Design review: a nanobody against a bacterial DUF1905 domain-containing protein

Starting nanobody: QVQLVESGGGLVQAGGSLRLSCAASGYISDIFVQGWFRQAPGKEREGVAAMMLVLDRPLYADSVKGRFTISRDKGKNTVYLQMDSLKPEDTATYYCAAIYPGVESDWTTQWGQGTQVTVSS

Target: MKEPGINYQFSAKVCHHSSSPEMPGWMLVLLPKKLSFEIRKLFKELEEGWGRMKVIAQIGKSEWRTAIWFDTKQGTYLLPIKAEIRKKEQIVKDQVVNIVIMINI

Structure prediction before any mutation:
Amino acid sequence: MKEPGINYQFSAKVCHHSSSPEMPGWMLVLLPKKLSFEIRKLFKELEEGWGRMKVIAQIGKSEWRTAIWFDTKQGTYLLPIKAEIRKKEQIVKDQVVNIVIMINI
Amino acid sequence: QVQLVESGGGLVQAGGSLRLSCAASGYISDIFVQGWFRQAPGKEREGVAAMMLVLDRPLYADSVKGRFTISRDKGKNTVYLQMDSLKPEDTATYYCAAIYPGVESDWTTQWGQGTQVTVSS
């Protein structure tokens, strides 16, 4: 039986990550650990084999199709915030943002 | 704008090992994840293992955890998949994939041409 779509809301700090100083890197948020566990428990079958789960994300007025990625070292899902969304919502490093994730749609 | 060159497939006995490689070139600065999917005849393509490049973090499907190891050479923009303890169920075409942001759209997946892995019993 297919689970109905579920919305999750959380706040997270936007952090910049780069694997080297020459690369532009990525702005990421981590989903809270407890929420990550709940999501994985309910929706693990939607993962694409190695921890990628397609979602719709919302920050402010922007809603976009994207993915969350389970990081087994952290025990959390990560959400990258692409430049287009950061420009529209004026998101900067270290800002705390409110995020809605819509799964199973 | 991203090109992937993959190699390393072949025929191997159960319990054996193979190492796949996938070199990325072109506009590689935006790649978020680079890794491997596989597809067996009559089955859907499934993710196998990937490297989240921004964190240098490996990701694995449950079915290969402990048997496969993904690694990268940053200097060559190449991701490697070491496949040990191979089983006949691992027989598939293995596709390298690079996942990066699309223009005004969702994530884009660029695919390699695929390399055959066949594990005999």

The starting design sits across the target's W26, W50 and W69, covering them with its own F32, V33, F37 and I99. CDR2 reaches target H17, S19 and D71, while CDR3 lies by target R65, T66 and K82. Numbering is sequential along each chain, and residues belong to the nanobody unless marked as the target's. All structures and binding outcomes here are computed, not measured.

1. In the L59I, P101R, S105N, D106G variant, the predicted hold on the target is weaker. I59 and R101 keep their predecessors' contacts with target W50 and W26. However, N105 loses the backbone hydrogen bond to target K82, G106 leaves target R65, and V54 loses its bond to target S19. No single substitution can be blamed.

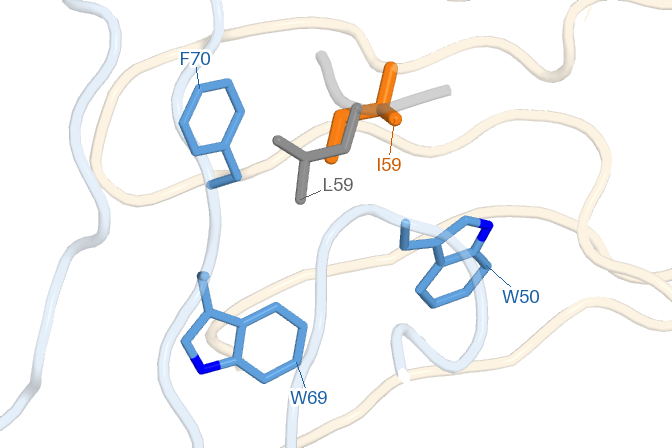
L59I beside target W50, W69 and F70, with the old side chain gray, the new one orange and target residues blue. Dashes in these pictures mark polar contacts in a single prediction; the text goes by what most predictions agree on, which may be fewer bonds.

2. The model suggests that V54L with L55S greatly loosens binding. V54 and L55 both rest against target H17, and V54 also touches target W26. The variant has no reliable pose, so crowding at 54 and lost hydrophobic surface at 55 are only possibilities.

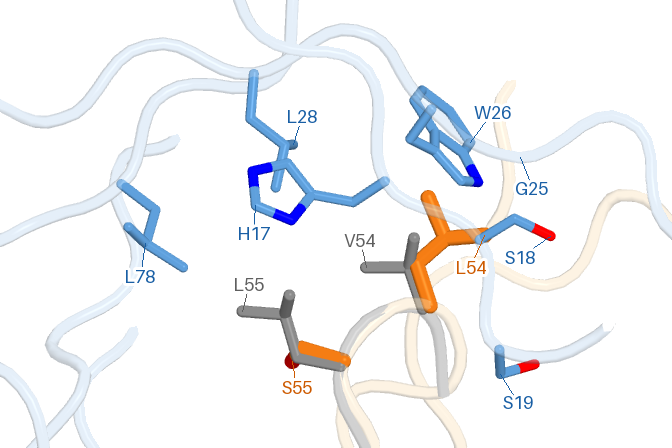
V54L and L55S, laid onto the earlier design's pose, near target H17, S19 and W26.

3. With M52I, I99D, S105E and D106G in place, predicted binding rises, and this becomes the working design. D99 trades packing on target W50 and W69 for a salt bridge with target R52, and E105 forms another with target R65. I52 and G106 make less contact than their predecessors, so charge pairing is the likeliest source of the gain.

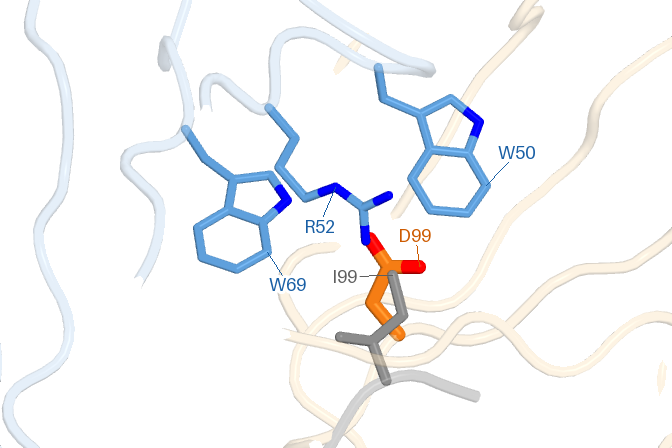
I99D with target W50, R52 and W69.

4. My read on Q34M with V54P is a probable gain in predicted affinity, and both are carried forward. M34 only grazes target W50. P54 keeps valine's contacts with target H17 and W26 and restores the backbone bond to target S19, which L53 and R72 now also bind. Proline may hold CDR2 in a suitable shape, though its effect is not isolated.

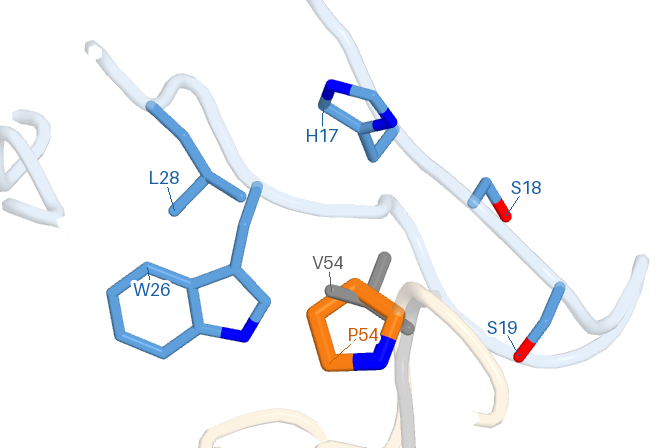
V54P with target H17, S19 and W26.

5. The combination I28L, F32Y, P54T, L55F is predicted to be highly detrimental relative to the working design. No trustworthy pose emerges. It alters F32, which nestles among target W26, L28, W69 and P80, along with both CDR2 residues on target H17. An added hydroxyl or extra bulk may fit poorly on this largely hydrophobic surface.

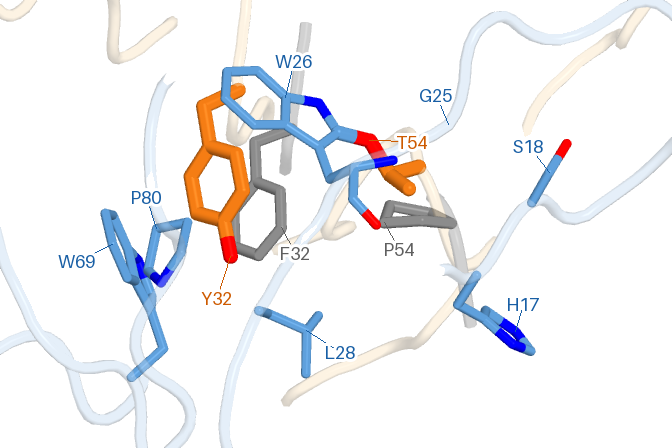
F32Y and P54T near target H17, W26, W69 and P80.

6. In the I31M, A50S, L55A, G106A variant, the modeled hold is far weaker. A55 is too short to keep leucine's packing on target H17, L28 and L78. S50 gains a hydrogen bond to target W50, but W36 and A49 lose theirs, and A106 loses the backbone bond to target R65. Any of these losses could contribute.

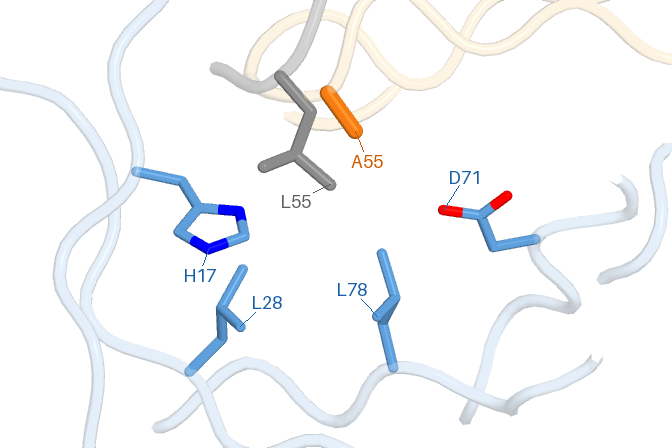
L55A with target H17, L28, D71 and L78.

7. The modeled complex suggests that F32M with A97G loosens binding. M32 retains target W26, L28 and W69 but no longer reaches target P80, and G97 lacks the methyl that lay against target W50. Both substitutions thin the packing, which plausibly explains the loss.

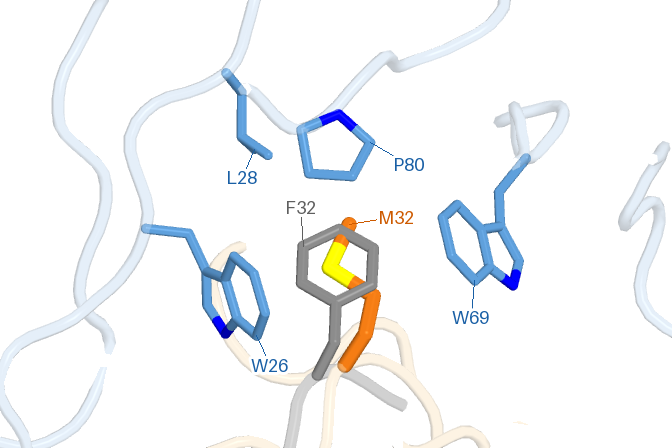
F32M with target W26, L28, W69 and P80.

8. With T108V in place, predicted binding rises, and the working design takes it on. Neither side chain steadily touches the target. Elsewhere, I31 gains a backbone bond to target W26, F32 reaches target L78 and I52 meets target D71, while E105 loses contacts with target R65. The benefit seems indirect, perhaps through the shape of CDR3.

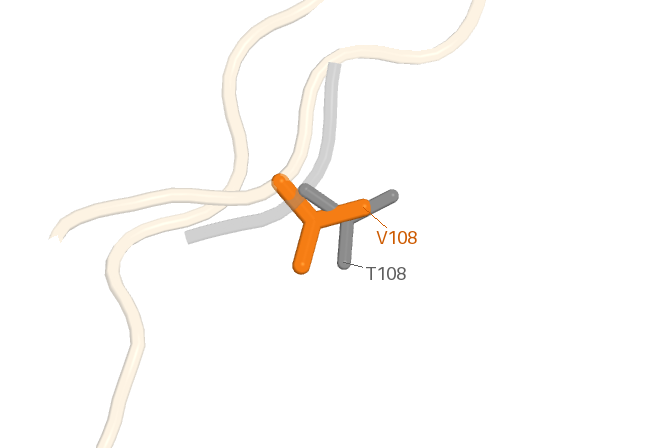
T108V, with no target residue close enough to be drawn.

9. I read S29N with G35E as a probable large loss in predicted affinity. N29 gains packing on target P24, but E35 brings a charge near target W50 and W69 while hardly touching them. V33 and W36 both lose contacts with target W50, suggesting that a side chain at 35 disturbs its neighbors.

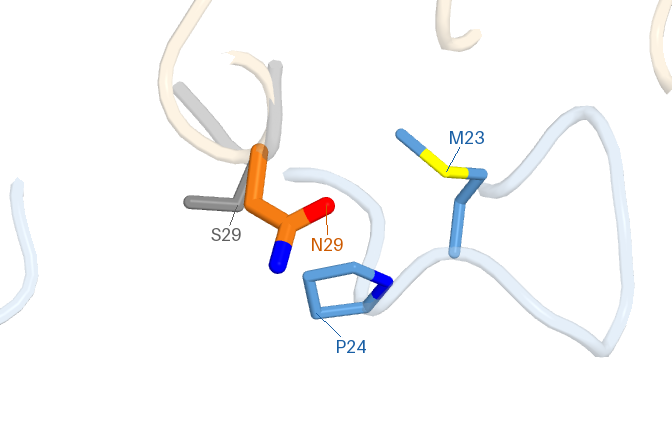
S29N with target M23 and P24.

10. L53F with L55V is likely detrimental to modeled binding. F53 keeps the backbone bond to target S19 but loses packing on target M23. The shorter V55 touches target H17 without reaching target L78, and F32 also leaves that leucine. The original pair appears to fill this area better.

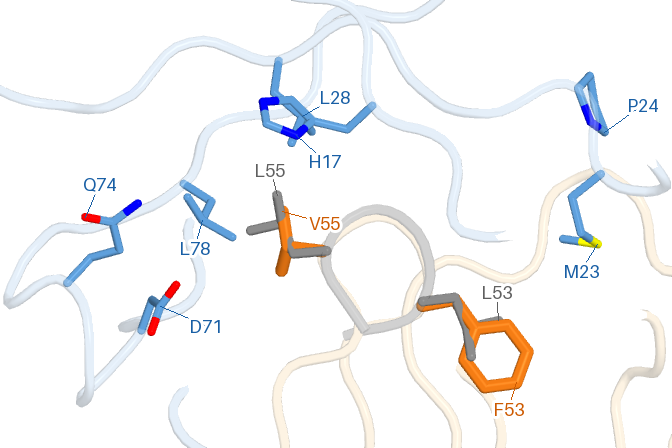
L55V and L53F near target H17, M23 and L78.

11. In the I28L, G35N variant, the computed hold is weaker. L28 gives up only faint contacts around target M23. N35 scarcely touches target W50, yet V33 and W36 lose their contacts with it, just as with E35. Seeing this with a neutral residue suggests a problem of space, although neither substitution at 35 is tested alone.

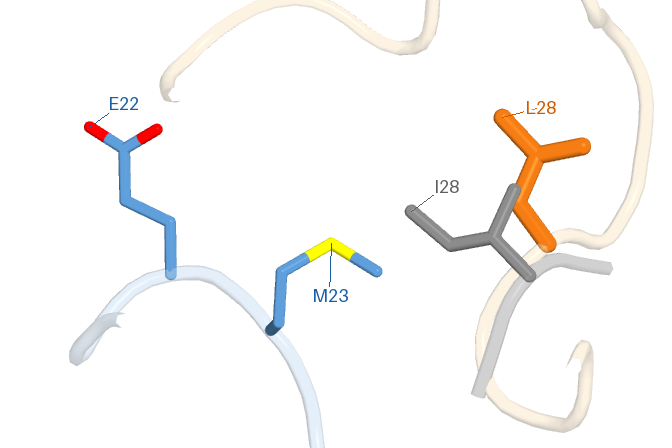
I28L with target E22 and M23.

12. The model suggests that I52H with T109Y loosens binding sharply. H52 keeps target L78 but loses target D71. Y109 packs against target W50 and R52, giving up threonine's hydrogen bond to that arginine. I31 and K74 also lose backbone bonds to the target, so the larger rings may shift the fit.

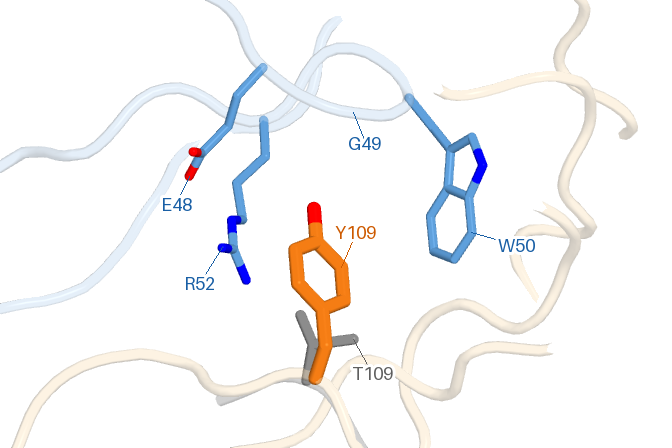
T109Y with target E48, G49, W50 and R52.

13. With A50L, D56E, D99Y and G106P in place, predicted binding falls steeply. Y99 still touches target R52 and W69, but loses the salt bridge to the first and the hydrogen bond to the second. P106, with no backbone NH, loses glycine's bond to target A67. New packing by L50 on target W69 and E56 on target S19 apparently cannot compensate.

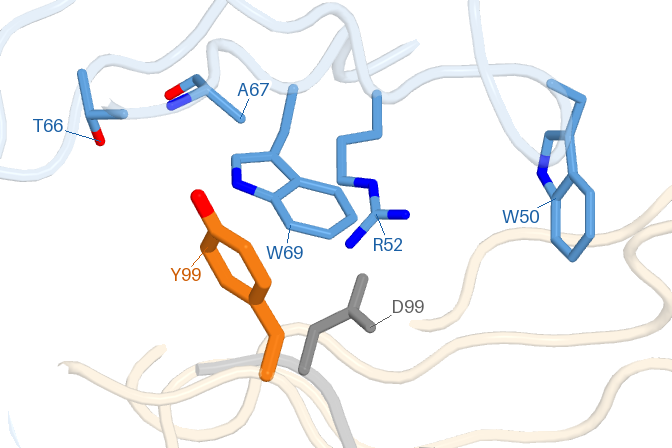
D99Y with target W50, R52 and W69.

14. My read on L59A with G102D is a probable large drop in predicted affinity. A59 loses only light contacts with target W50 and F70 through T72. D102 loses glycine's backbone bond to target T66 and makes no steady contact. The loop may need glycine's flexibility here, but the two effects cannot be separated.

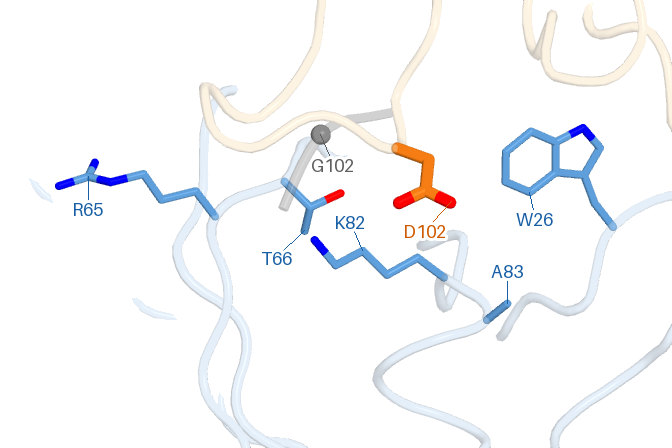
G102D near target R65, T66 and K82.

15. The combination D30S, P101E, V103R, W107P is expected to be highly detrimental to binding. E101 exchanges packing on target W26, W69 and P80 for a hydrogen bond to target T66. R103 loses packing on target W64 and the backbone bond to target R65. P107 cannot cover tryptophan's broad patch, which includes target R52, K54 and W69. Much of the CDR3 interface goes at once.

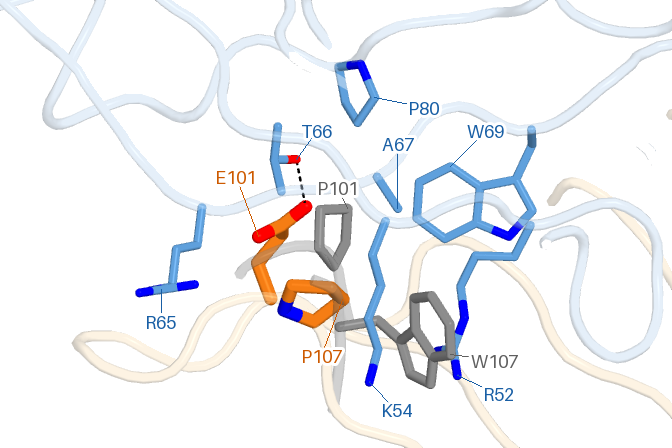
W107P and P101E near target R52, K54, W69 and P80.

16. In the D30E variant, the predicted hold is weaker. D30 only brushes target P24, W26 and K82, and E30 brushes W26 alone, so direct contacts explain little. G102 and V103 lose their backbone bonds to target T66 and R65, suggesting that one extra methylene unsettles CDR3.

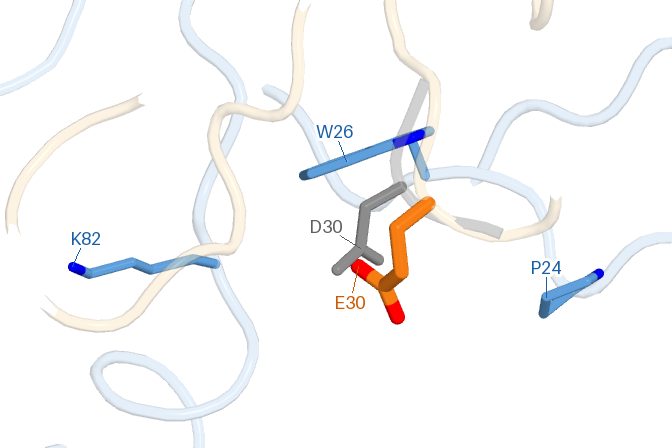
D30E with target P24, W26 and K82.

The best design is variant 8, which carries Q34M, M52I, V54P, I99D, S105E, D106G and T108V. It has a confidently modeled interface and is predicted to bind far better than the start.

Final nanobody: QVQLVESGGGLVQAGGSLRLSCAASGYISDIFVMGWFRQAPGKEREGVAAMILPLDRPLYADSVKGRFTISRDKGKNTVYLQMDSLKPEDTATYYCAADYPGVEEGWVTQWGQGTQVTVSS

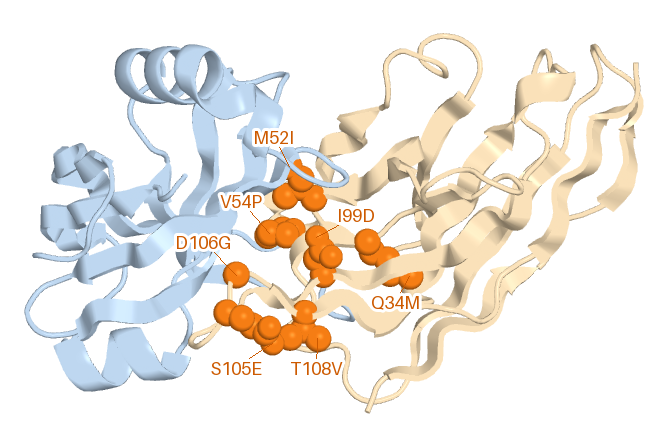
The final complex, with the target pale blue, the nanobody pale orange and side chains that differ from the start as orange spheres.

The predictions favor close hydrophobic packing over the target's three central tryptophans. F32 and P101 cover target W26, W69 and P80, while V33, F37, A50 and A97 surround target W50. In CDR2, they favor proline at 54 and leucine at 55 against target H17, with I52 and L55 reaching target L78.

Around that core, they favor an acid at 99 for target R52, arginine at 57 for target D71, and a broad tryptophan at 107. Backbone bonds from G102, V103 and G106 run along target R65 through A67, and valine at 108 helps without touching the target.

The models argue against adding side chains at glycines 35, 102 and 106, shortening L55, replacing F32 or W107, and putting large rings at 52 and 109. Most of these warnings come from combined substitutions and remain tentative. Only T108V and D30E are tested alone, and both suggest that residues with little direct contact can still shape the interface.